# Fitting a nanobody to an aromatic helical surface

How do you cover a row of aromatic rings on a helix without leaving their polar neighbours stranded? Rings offer surface to bury, but the acids and hydroxyls beside them need hydrogen bonds to replace any water they lose. That was the problem posed by this site on a DUF3826 domain-containing protein from Bacteroidales.

Here is the target: MMKKALILLLLYFSAAIAGRAQQQQPLTPEQKEKQLYEAIQKQVDDYAENLNLEDWQIFYADSILTHNLVELSKEYEAQSKNKVSDSSIYMLIQDTWMEKTYQAFKQILNEEQWQKYLKTGAGRAKKDRDKRAAKAKKS

And here is the starting nanobody: QVQLVETGGGLVQPGGSLRLSCTASGFSISTLFATWYRQAPGKQRELVAVISSDGSITNYTDSVRGRFTISRDNTKNMVYLQMNSLKPEDTAVYYCNVKPYDSWGQGTQVTVSS

Structure prediction before any mutation:
């Protein structure tokens, strides 16, 4: 089962694509950035607690998540600015950055922590990304 | 088996700069994560900066962010810490360490005093 923080981050990006993040008034760029960094910090804290991370691992997890989610957000905004509405393009961007996060965590986690990470839903998400990549190659 | 040697420490006035070097011998650091720690008198060793194996990911403790820069040169098997705008509270023995190998150097003293 995916962690609540990871689920919220994925819904945040998905809703932004579908326009469902729109509220009574649109978020300013500053408000969007603040929400992104708050969500990143929440996810880092959740991983630190649930995986029992050491201080050096927390520093790397923070950098991995911050870099990758900020870059994901930039790529999403670039496609949205160009009025791209094809959901498969946004899914490919998400899959690319989720895969980079998966591989980076594999490098910093010991075997016990890695097994816990896979059970957070990361293992299921990896299998799903691999299936999507295989279908794309056939087409 | 493995040896890490820190150099570049010394006495410097507040506002000054130092560049620490960490040289690895007996093994390659090109696949390893590198960290700088420091230990001030009477305090526990604290993490200062981290850098990923290819240098693409870095992070810093808040008290040094914007003043210190960690870097590496894998072809020379070296890690660096550029320390600018030094403050008296930066006075400590600085250690480099590589992960997950968990190897340590002997440390180099940095003293910031007017």
């Amino acid at each position: 089962m995916m962690k609540k923080a990871l689920i919220l981050l994925l819904l945040y990006f998905s809703a932004a694509i579908a326009g469902r993040a729109q509220q009574q008034q649109p978020l300013t760029p500053e408000q969007k950035e603040k929400q992104l960094y708050e969500a990143i910090q929440k996810q880092v804290d959740d991983y630190a607690e649930n995986l029992n991370l050491e201080d050096w691992q927390i520093f790397y997890a923070d950098s991995i998540l911050t870099h990758n989610l900020v870059e994901l957000s930039k790529e999403y905004e670039a496609q949205s600015k160009n009025k791209v509405s094809d959901s498969s393009i946004y899914m490919l961007i998400q899959d690319t950055w989720m895969e980079k996060t998966y591989q980076a965590f594999k490098q910093i986690l010991n075997e016990e922590q890695w097994q816990k990470y896979l059970k957070t839903g990361a293992g299921r998400a990896k299998k799903d990304r691999d299936k999507r990549a295989a279908k794309a190659k056939k087409s | 088996q493995v040896q890490l040697v820190e150099t570049g420490g010394g006495l410097v006035q507040p506002g000054g700069s130092l560049r620490l070097s960490c040289t690895a011998s007996g093994f390659s650091i090109s696949t390893l994560f590198a960290t700088w720690y420091r230990q001030a008198p009477g305090k526990q060793r604290e993490l200062v900066a981290v850098i990923s194996s290819d240098g693409s990911i870095t992070n810093y403790t808040d008290s040094v962010r914007g003043r210190f820069t960690i870097s590496r040169d894998n072809t020379k098997n070296m890690v660096y810490l550029q320390m600018n705008s030094l403050k008296p509270e930066d006075t400590a023995v600085y250690y480099c360490n590589v992960k997950p190998y968990d190897s340590w150097g002997q440390g180099t003293q940095v003293t910031v005093s007017s």

Every structure and binding outcome you will meet came from a predictive model, and none was measured. Numbering runs sequentially along each chain, with no antibody scheme.

At the outset, the binder's F33, in CDR1, touched the target's Y60 and I108, while CDR2 lay along the target's F59, Y60, D62 and S63. The binder's framework contributed L47, against the target's D55, W56 and F59, and T61, against that same F59. From CDR3, K99 reached the target's W56.

Each variant was built from, and compared with, the best design so far, which I will call the baseline.

## V50Y, I51A and S52L

We began in CDR2. V50 had touched the target's F59 and Y60, I51 had made a backbone hydrogen bond to Y60, and S52 had rested against it. The sequence containing these edits was predicted to bind far more loosely. No reliable pose emerged. Larger side chains may have crowded the rings, but we cannot single out an edit.

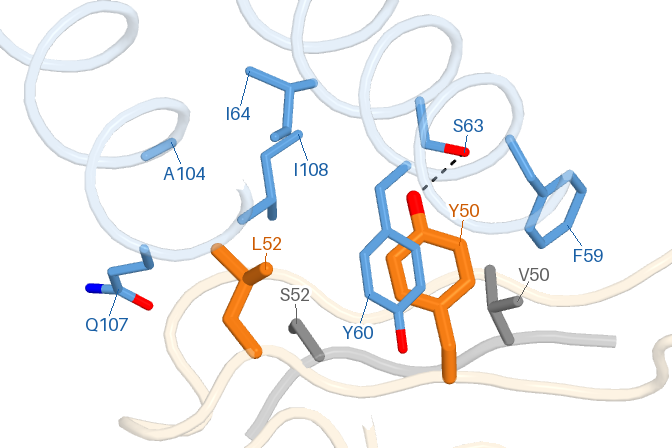
V50Y and S52L near the target's F59 and Y60, with old side chains gray, new ones orange and target residues blue. Only one of the repeated predictions is pictured each time, with dashes for its possible hydrogen bonds; only those that persist from model to model count as bonds in the text.

## T35W

T35, in CDR1, had no lasting contact with the target. Benchmarked against the baseline, T35W ranked lower for predicted binding. The model could not place it confidently, perhaps because there was no room for an indole.

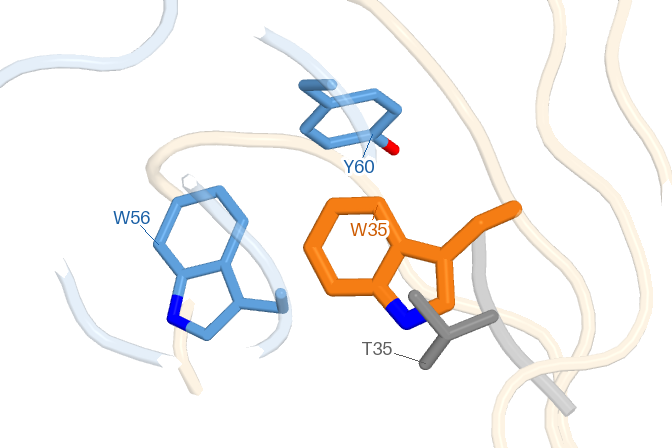
T35W with the target's W56 and Y60.

## F33T

Now consider F33, the CDR1 ring touching the target's Y60 and I108. The computed affinity of F33T came out ahead, and it became the baseline. Threonine touched the target's W56 and Y60, giving up I108, while the binder's V50 and I51 lost their contacts with Y60. Contact losses hardly explain a gain, though a less bulky residue may have let the loop sit more comfortably.

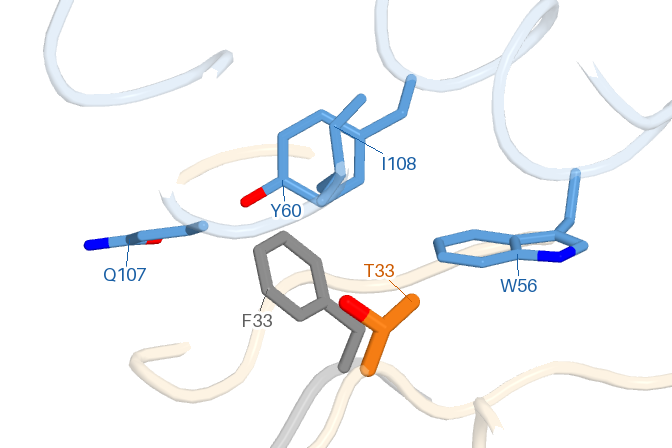
F33T among the target's W56, Y60, Q107 and I108.

## I57L

In this baseline, I57 of CDR2 lay against the target's Y60 and I64. The sequence containing I57L was predicted to bind much more loosely, and it had no dependable pose. These residues are isomers, so I would suspect that moving the branch point spoiled the fit in these particular surroundings.

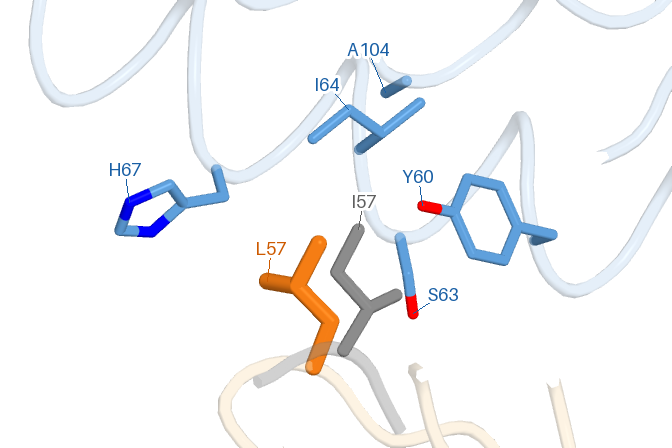
I57L near the target's Y60, S63, I64 and H67.

## V50I, I57W and N59F

All these CDR2 edits added bulk. V50 had touched the target's F59, and I57 its Y60 and I64. The binder's N59 had leaned on the target's F59 and hydrogen-bonded to both its backbone and D62. The variant ranked far below the baseline for predicted binding. Its placement was uncertain, and either crowding or lost hydrogen bonds could have been responsible.

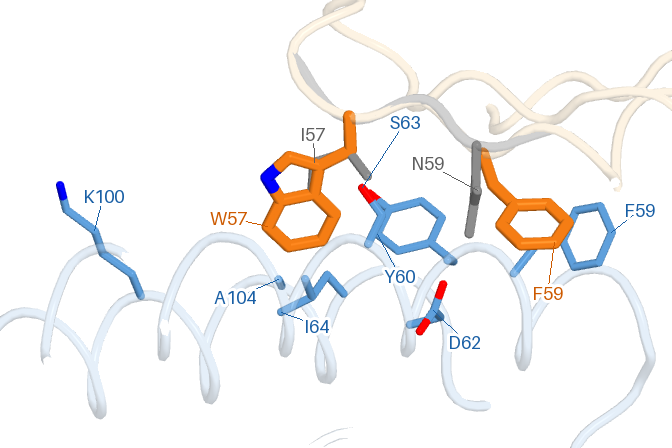
I57W and N59F laid onto the earlier design's pose, near the target's F59, Y60, D62 and I64.

## V50T

Here a hydroxyl replaced one methyl of V50, the CDR2 residue against the target's F59. The modelled affinity came out far behind, without a credible pose. Since the shape hardly changed, I would infer that this baseline could not accommodate the added polarity.

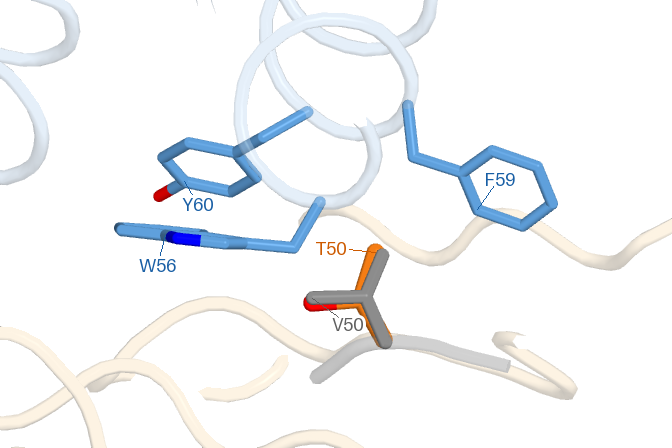
V50T beside the target's W56, F59 and Y60.

## T35V, S52A and S53G

Each of these edits removed a hydroxyl. In CDR1, T35 had grazed the target's W56; in CDR2, S52 had touched its Y60 and S53 had no regular partner. The sequence was predicted to bind more loosely. Valine still grazed W56, alanine still touched Y60 and glycine found no partner, so the contacts leave this loss unexplained.

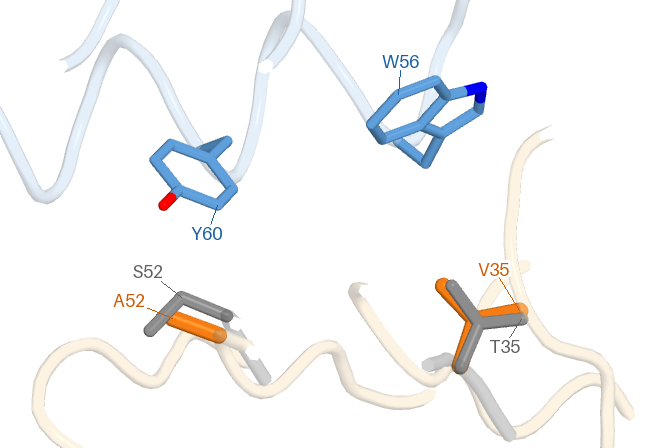
S52A and T35V with the target's W56 and Y60.

## N59P

The binder's N59, in CDR2, had been hydrogen-bonding to the target's D62 and to the backbone of its F59, while touching that residue too. Against the baseline, N59P ranked far lower for predicted binding, and no trustworthy complex appeared. Proline lacks the side-chain amide and constrains the backbone, and either could have mattered.

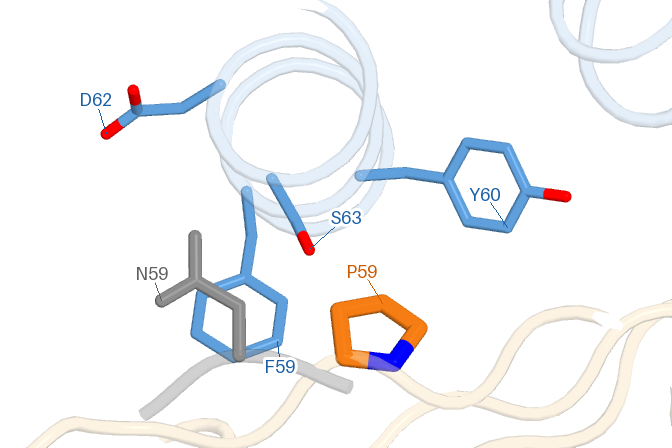
N59P near the target's F59, D62 and S63.

## V50Y

What about tyrosine alone at CDR2 position 50, where valine touched the target's F59? Its computed affinity came out well behind the baseline's. The model settled on no pose, suggesting that the space beside the target's rings was too small for another.

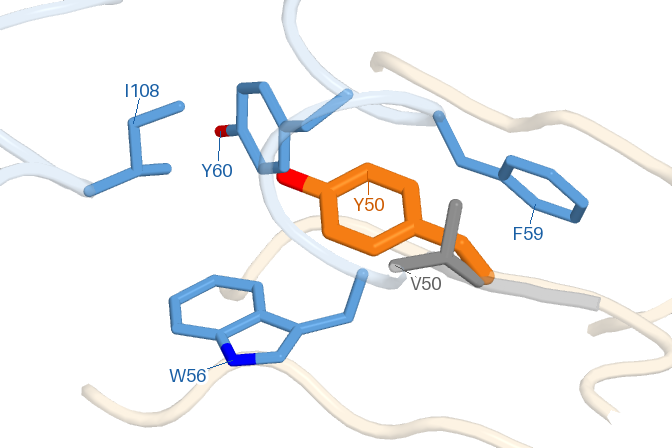
V50Y laid onto the earlier design's pose, among the target's W56, F59 and Y60.

## V50F, I57F and K99L

In CDR2, V50 had touched the target's F59, and I57 its Y60 and I64; in CDR3, K99 had lain against its W56. The sequence containing these edits was predicted to bind far more loosely, with no convincing placement. Crowding at position 50 would fit the tyrosine result, but the other edits may have contributed.

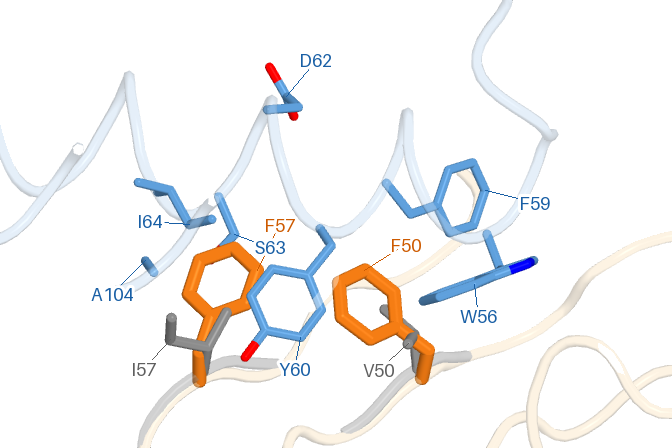
I57F and V50F laid onto the earlier design's pose, near the target's F59, Y60 and I64.

## A34G

A34, in CDR1, had no persistent contact with the target. Benchmarked against the baseline, A34G ranked higher for predicted binding and was carried forward alongside F33T. Glycine made no contact either, but the binder's V50 now reached the target's W56. The effect was presumably indirect: removing a methyl may have let neighbouring residues settle differently.

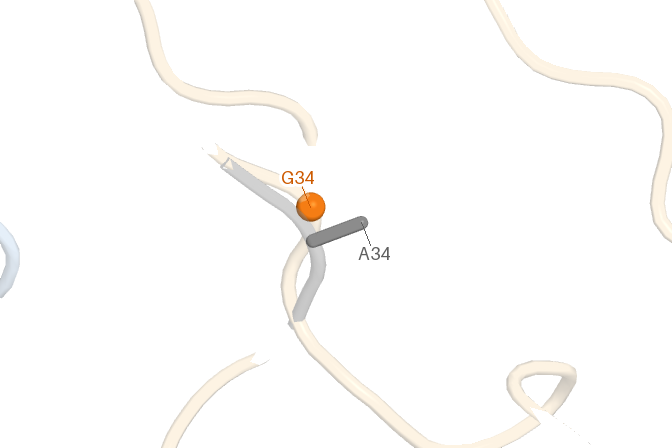
A34G, with no target residue close enough to be drawn.

## N59F

We returned to the binder's N59, in CDR2, and its hydrogen bonds to the target's D62 and F59 backbone. The predicted affinity of N59F came out far behind, and its pose was unreliable. Phenylalanine, like proline, has no side-chain group to make those bonds, so the missing amide is the simplest shared explanation.

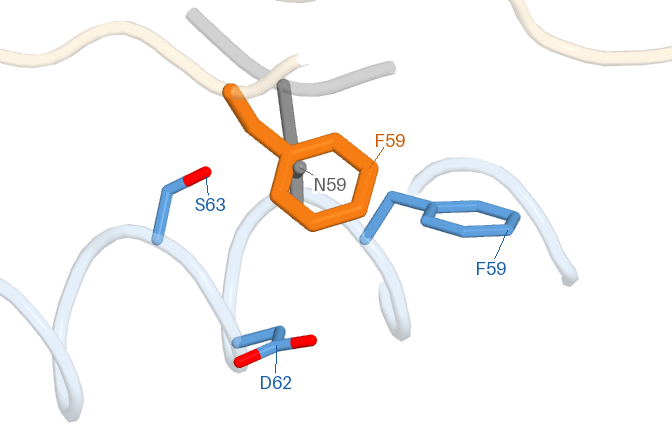
N59F beside the target's F59, D62 and S63.

## T33L, V50T and I57L

Going in, T33 of CDR1 touched the target's W56 and Y60. In CDR2, V50 touched the target's W56 and F59, and I57 its Y60. The sequence containing these edits was predicted to bind more tightly, and it became the baseline.

L33 kept both rings and added the target's I108. T50 retained only the target's F59, while L57 spread across its Y60, S63, I64 and H67. The binder's P100 gained the target's W56, although T58 lost a backbone hydrogen bond to the target's S63.

Notice that V50T and I57L had each been strongly unfavourable alone, before A34G. The leucines' broader coverage plausibly helped here, but no edit can take the credit. The fit seems to have depended on the neighbours.

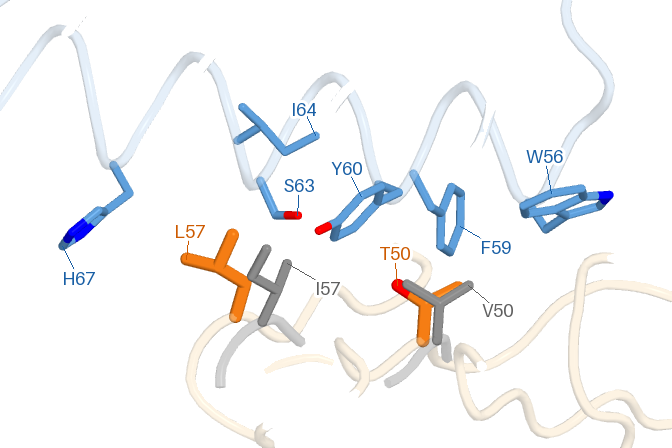
I57L and V50T along the target's F59, Y60, S63, I64 and H67.

## S53T

By now S53, in CDR2, was hydrogen-bonding to the target's Q107. S53T ranked about equally with the baseline for predicted binding and was not kept. Threonine held no regular contact, and the binder's P100 lost the target's W56. Apparently neither interaction was essential.

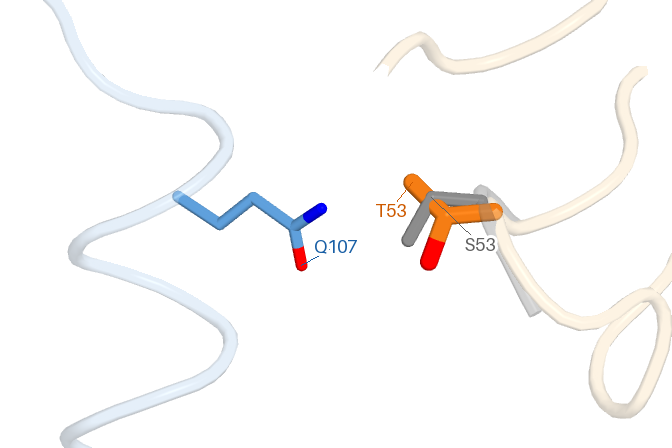
S53T with the target's Q107.

## T50G, S53V and P100T

In CDR2, T50 had touched the target's F59 and S53 had bonded to its Q107; in CDR3, P100 had met its W56. The computed affinity came out far behind, with no secure pose. Those last two contacts had just proved dispensable, so I would suspect the gap left by glycine, although this variant did not isolate it.

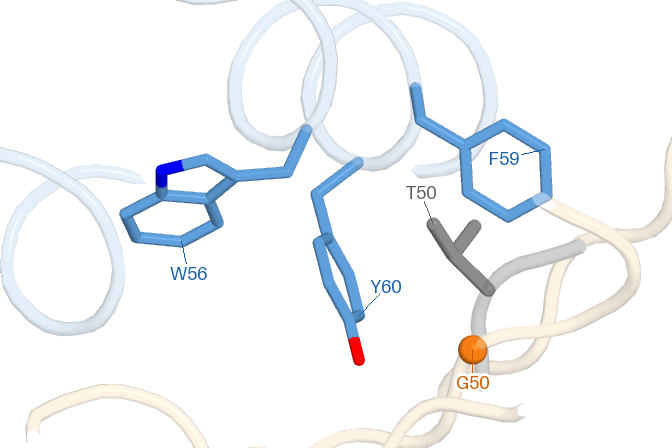
T50G near the target's W56, F59 and Y60.

## L33F, T50V and Y101R

Two starting residues returned here, along with a CDR3 edit. L33 had touched the target's W56, Y60 and I108, T50 its F59, and Y101 nothing consistently. The sequence was predicted to bind more loosely. Positions 33 and 50 kept their partners, and arginine found none. The binder's T58 regained its backbone bond to the target's S63, while L57 lost touch with that serine. The result agreed with phenylalanine being bulky for position 33, but the contacts did not establish a cause.

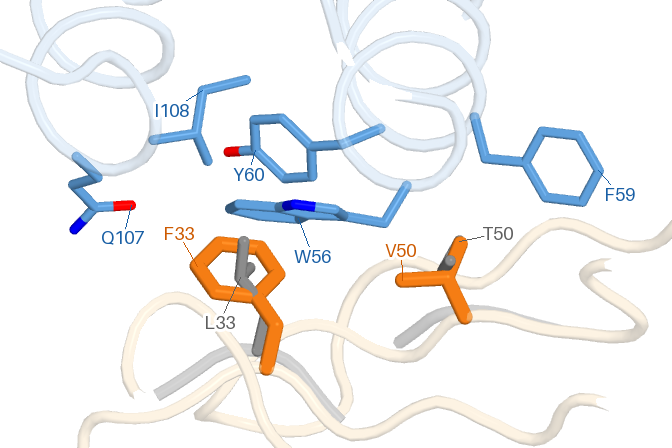
L33F and T50V among the target's W56, F59, Y60 and I108.

## T35F

T35, in CDR1, had only brushed the target's W56. Against the baseline, T35F ranked far lower for predicted binding. The new ring did engage W56, and the binder's N59 gained a hydrogen bond to the target's S63. But the binder's framework Y37 lost its packing and hydrogen bond with the target's D55, and P100 lost the target's W56. As with tryptophan here, bulk probably disturbed the surrounding fit.

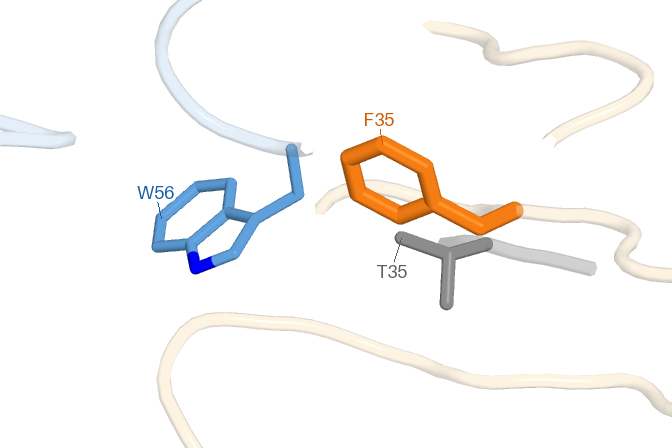
T35F beside the target's W56.

## L33E

L33, in CDR1, had nestled among the target's W56, Y60 and I108. The modelled affinity of L33E came out far behind, and the model offered no believable pose. Neutral threonine had been acceptable here, so the likely cost was burying a charge among nonpolar surfaces.

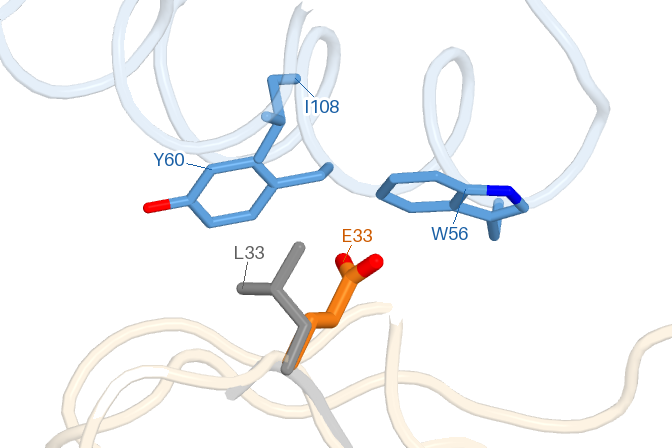
L33E laid onto the earlier design's pose, among the target's W56, Y60 and I108.

## What this target wants

The best design overall carried F33L, A34G, V50T and I57L. It was predicted to bind far better than the start, with a confidently modelled interface.

Here is its sequence: QVQLVETGGGLVQPGGSLRLSCTASGFSISTLLGTWYRQAPGKQRELVATISSDGSLTNYTDSVRGRFTISRDNTKNMVYLQMNSLKPEDTAVYYCNVKPYDSWGQGTQVTVSS

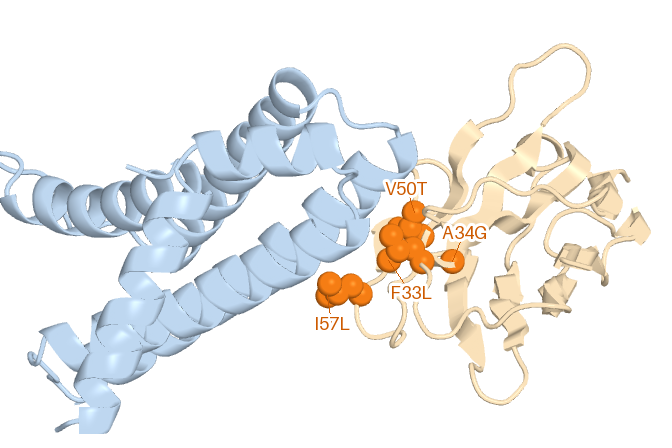
The final complex, with the target pale blue, the binder pale orange and side chains that differ from the start as orange spheres.

So what did the predictions favor? On the binder, they favored a moderate, uncharged side chain at 33, with leucine spanning the target's W56, Y60 and I108, and glycine next door at 34. Position 50 suited a compact, branched residue against the target's F59. Leucine at 57 covered the helix from the target's Y60 to H67, though it and T50 were favored only together, alongside L33 and G34.

The polar anchor to keep was the binder's N59, bonded to the target's D62 and F59 backbone. Around it, the framework's Y37 bonded to the target's D55, L47 and T61 met the target's F59, S52 met its Y60, and K99 and P100 met its W56, although none of these was edited alone. At the edge, the binder's T31 and S53 bonded to the target's Q107, and the S53 bond appeared optional.

The predictions argued against rings at binder positions 35 and 50, a negative charge at 33, and losing the amide at 59. On this aromatic surface, they favored modest side chains fitted around the target's rings, each judged together with its neighbours.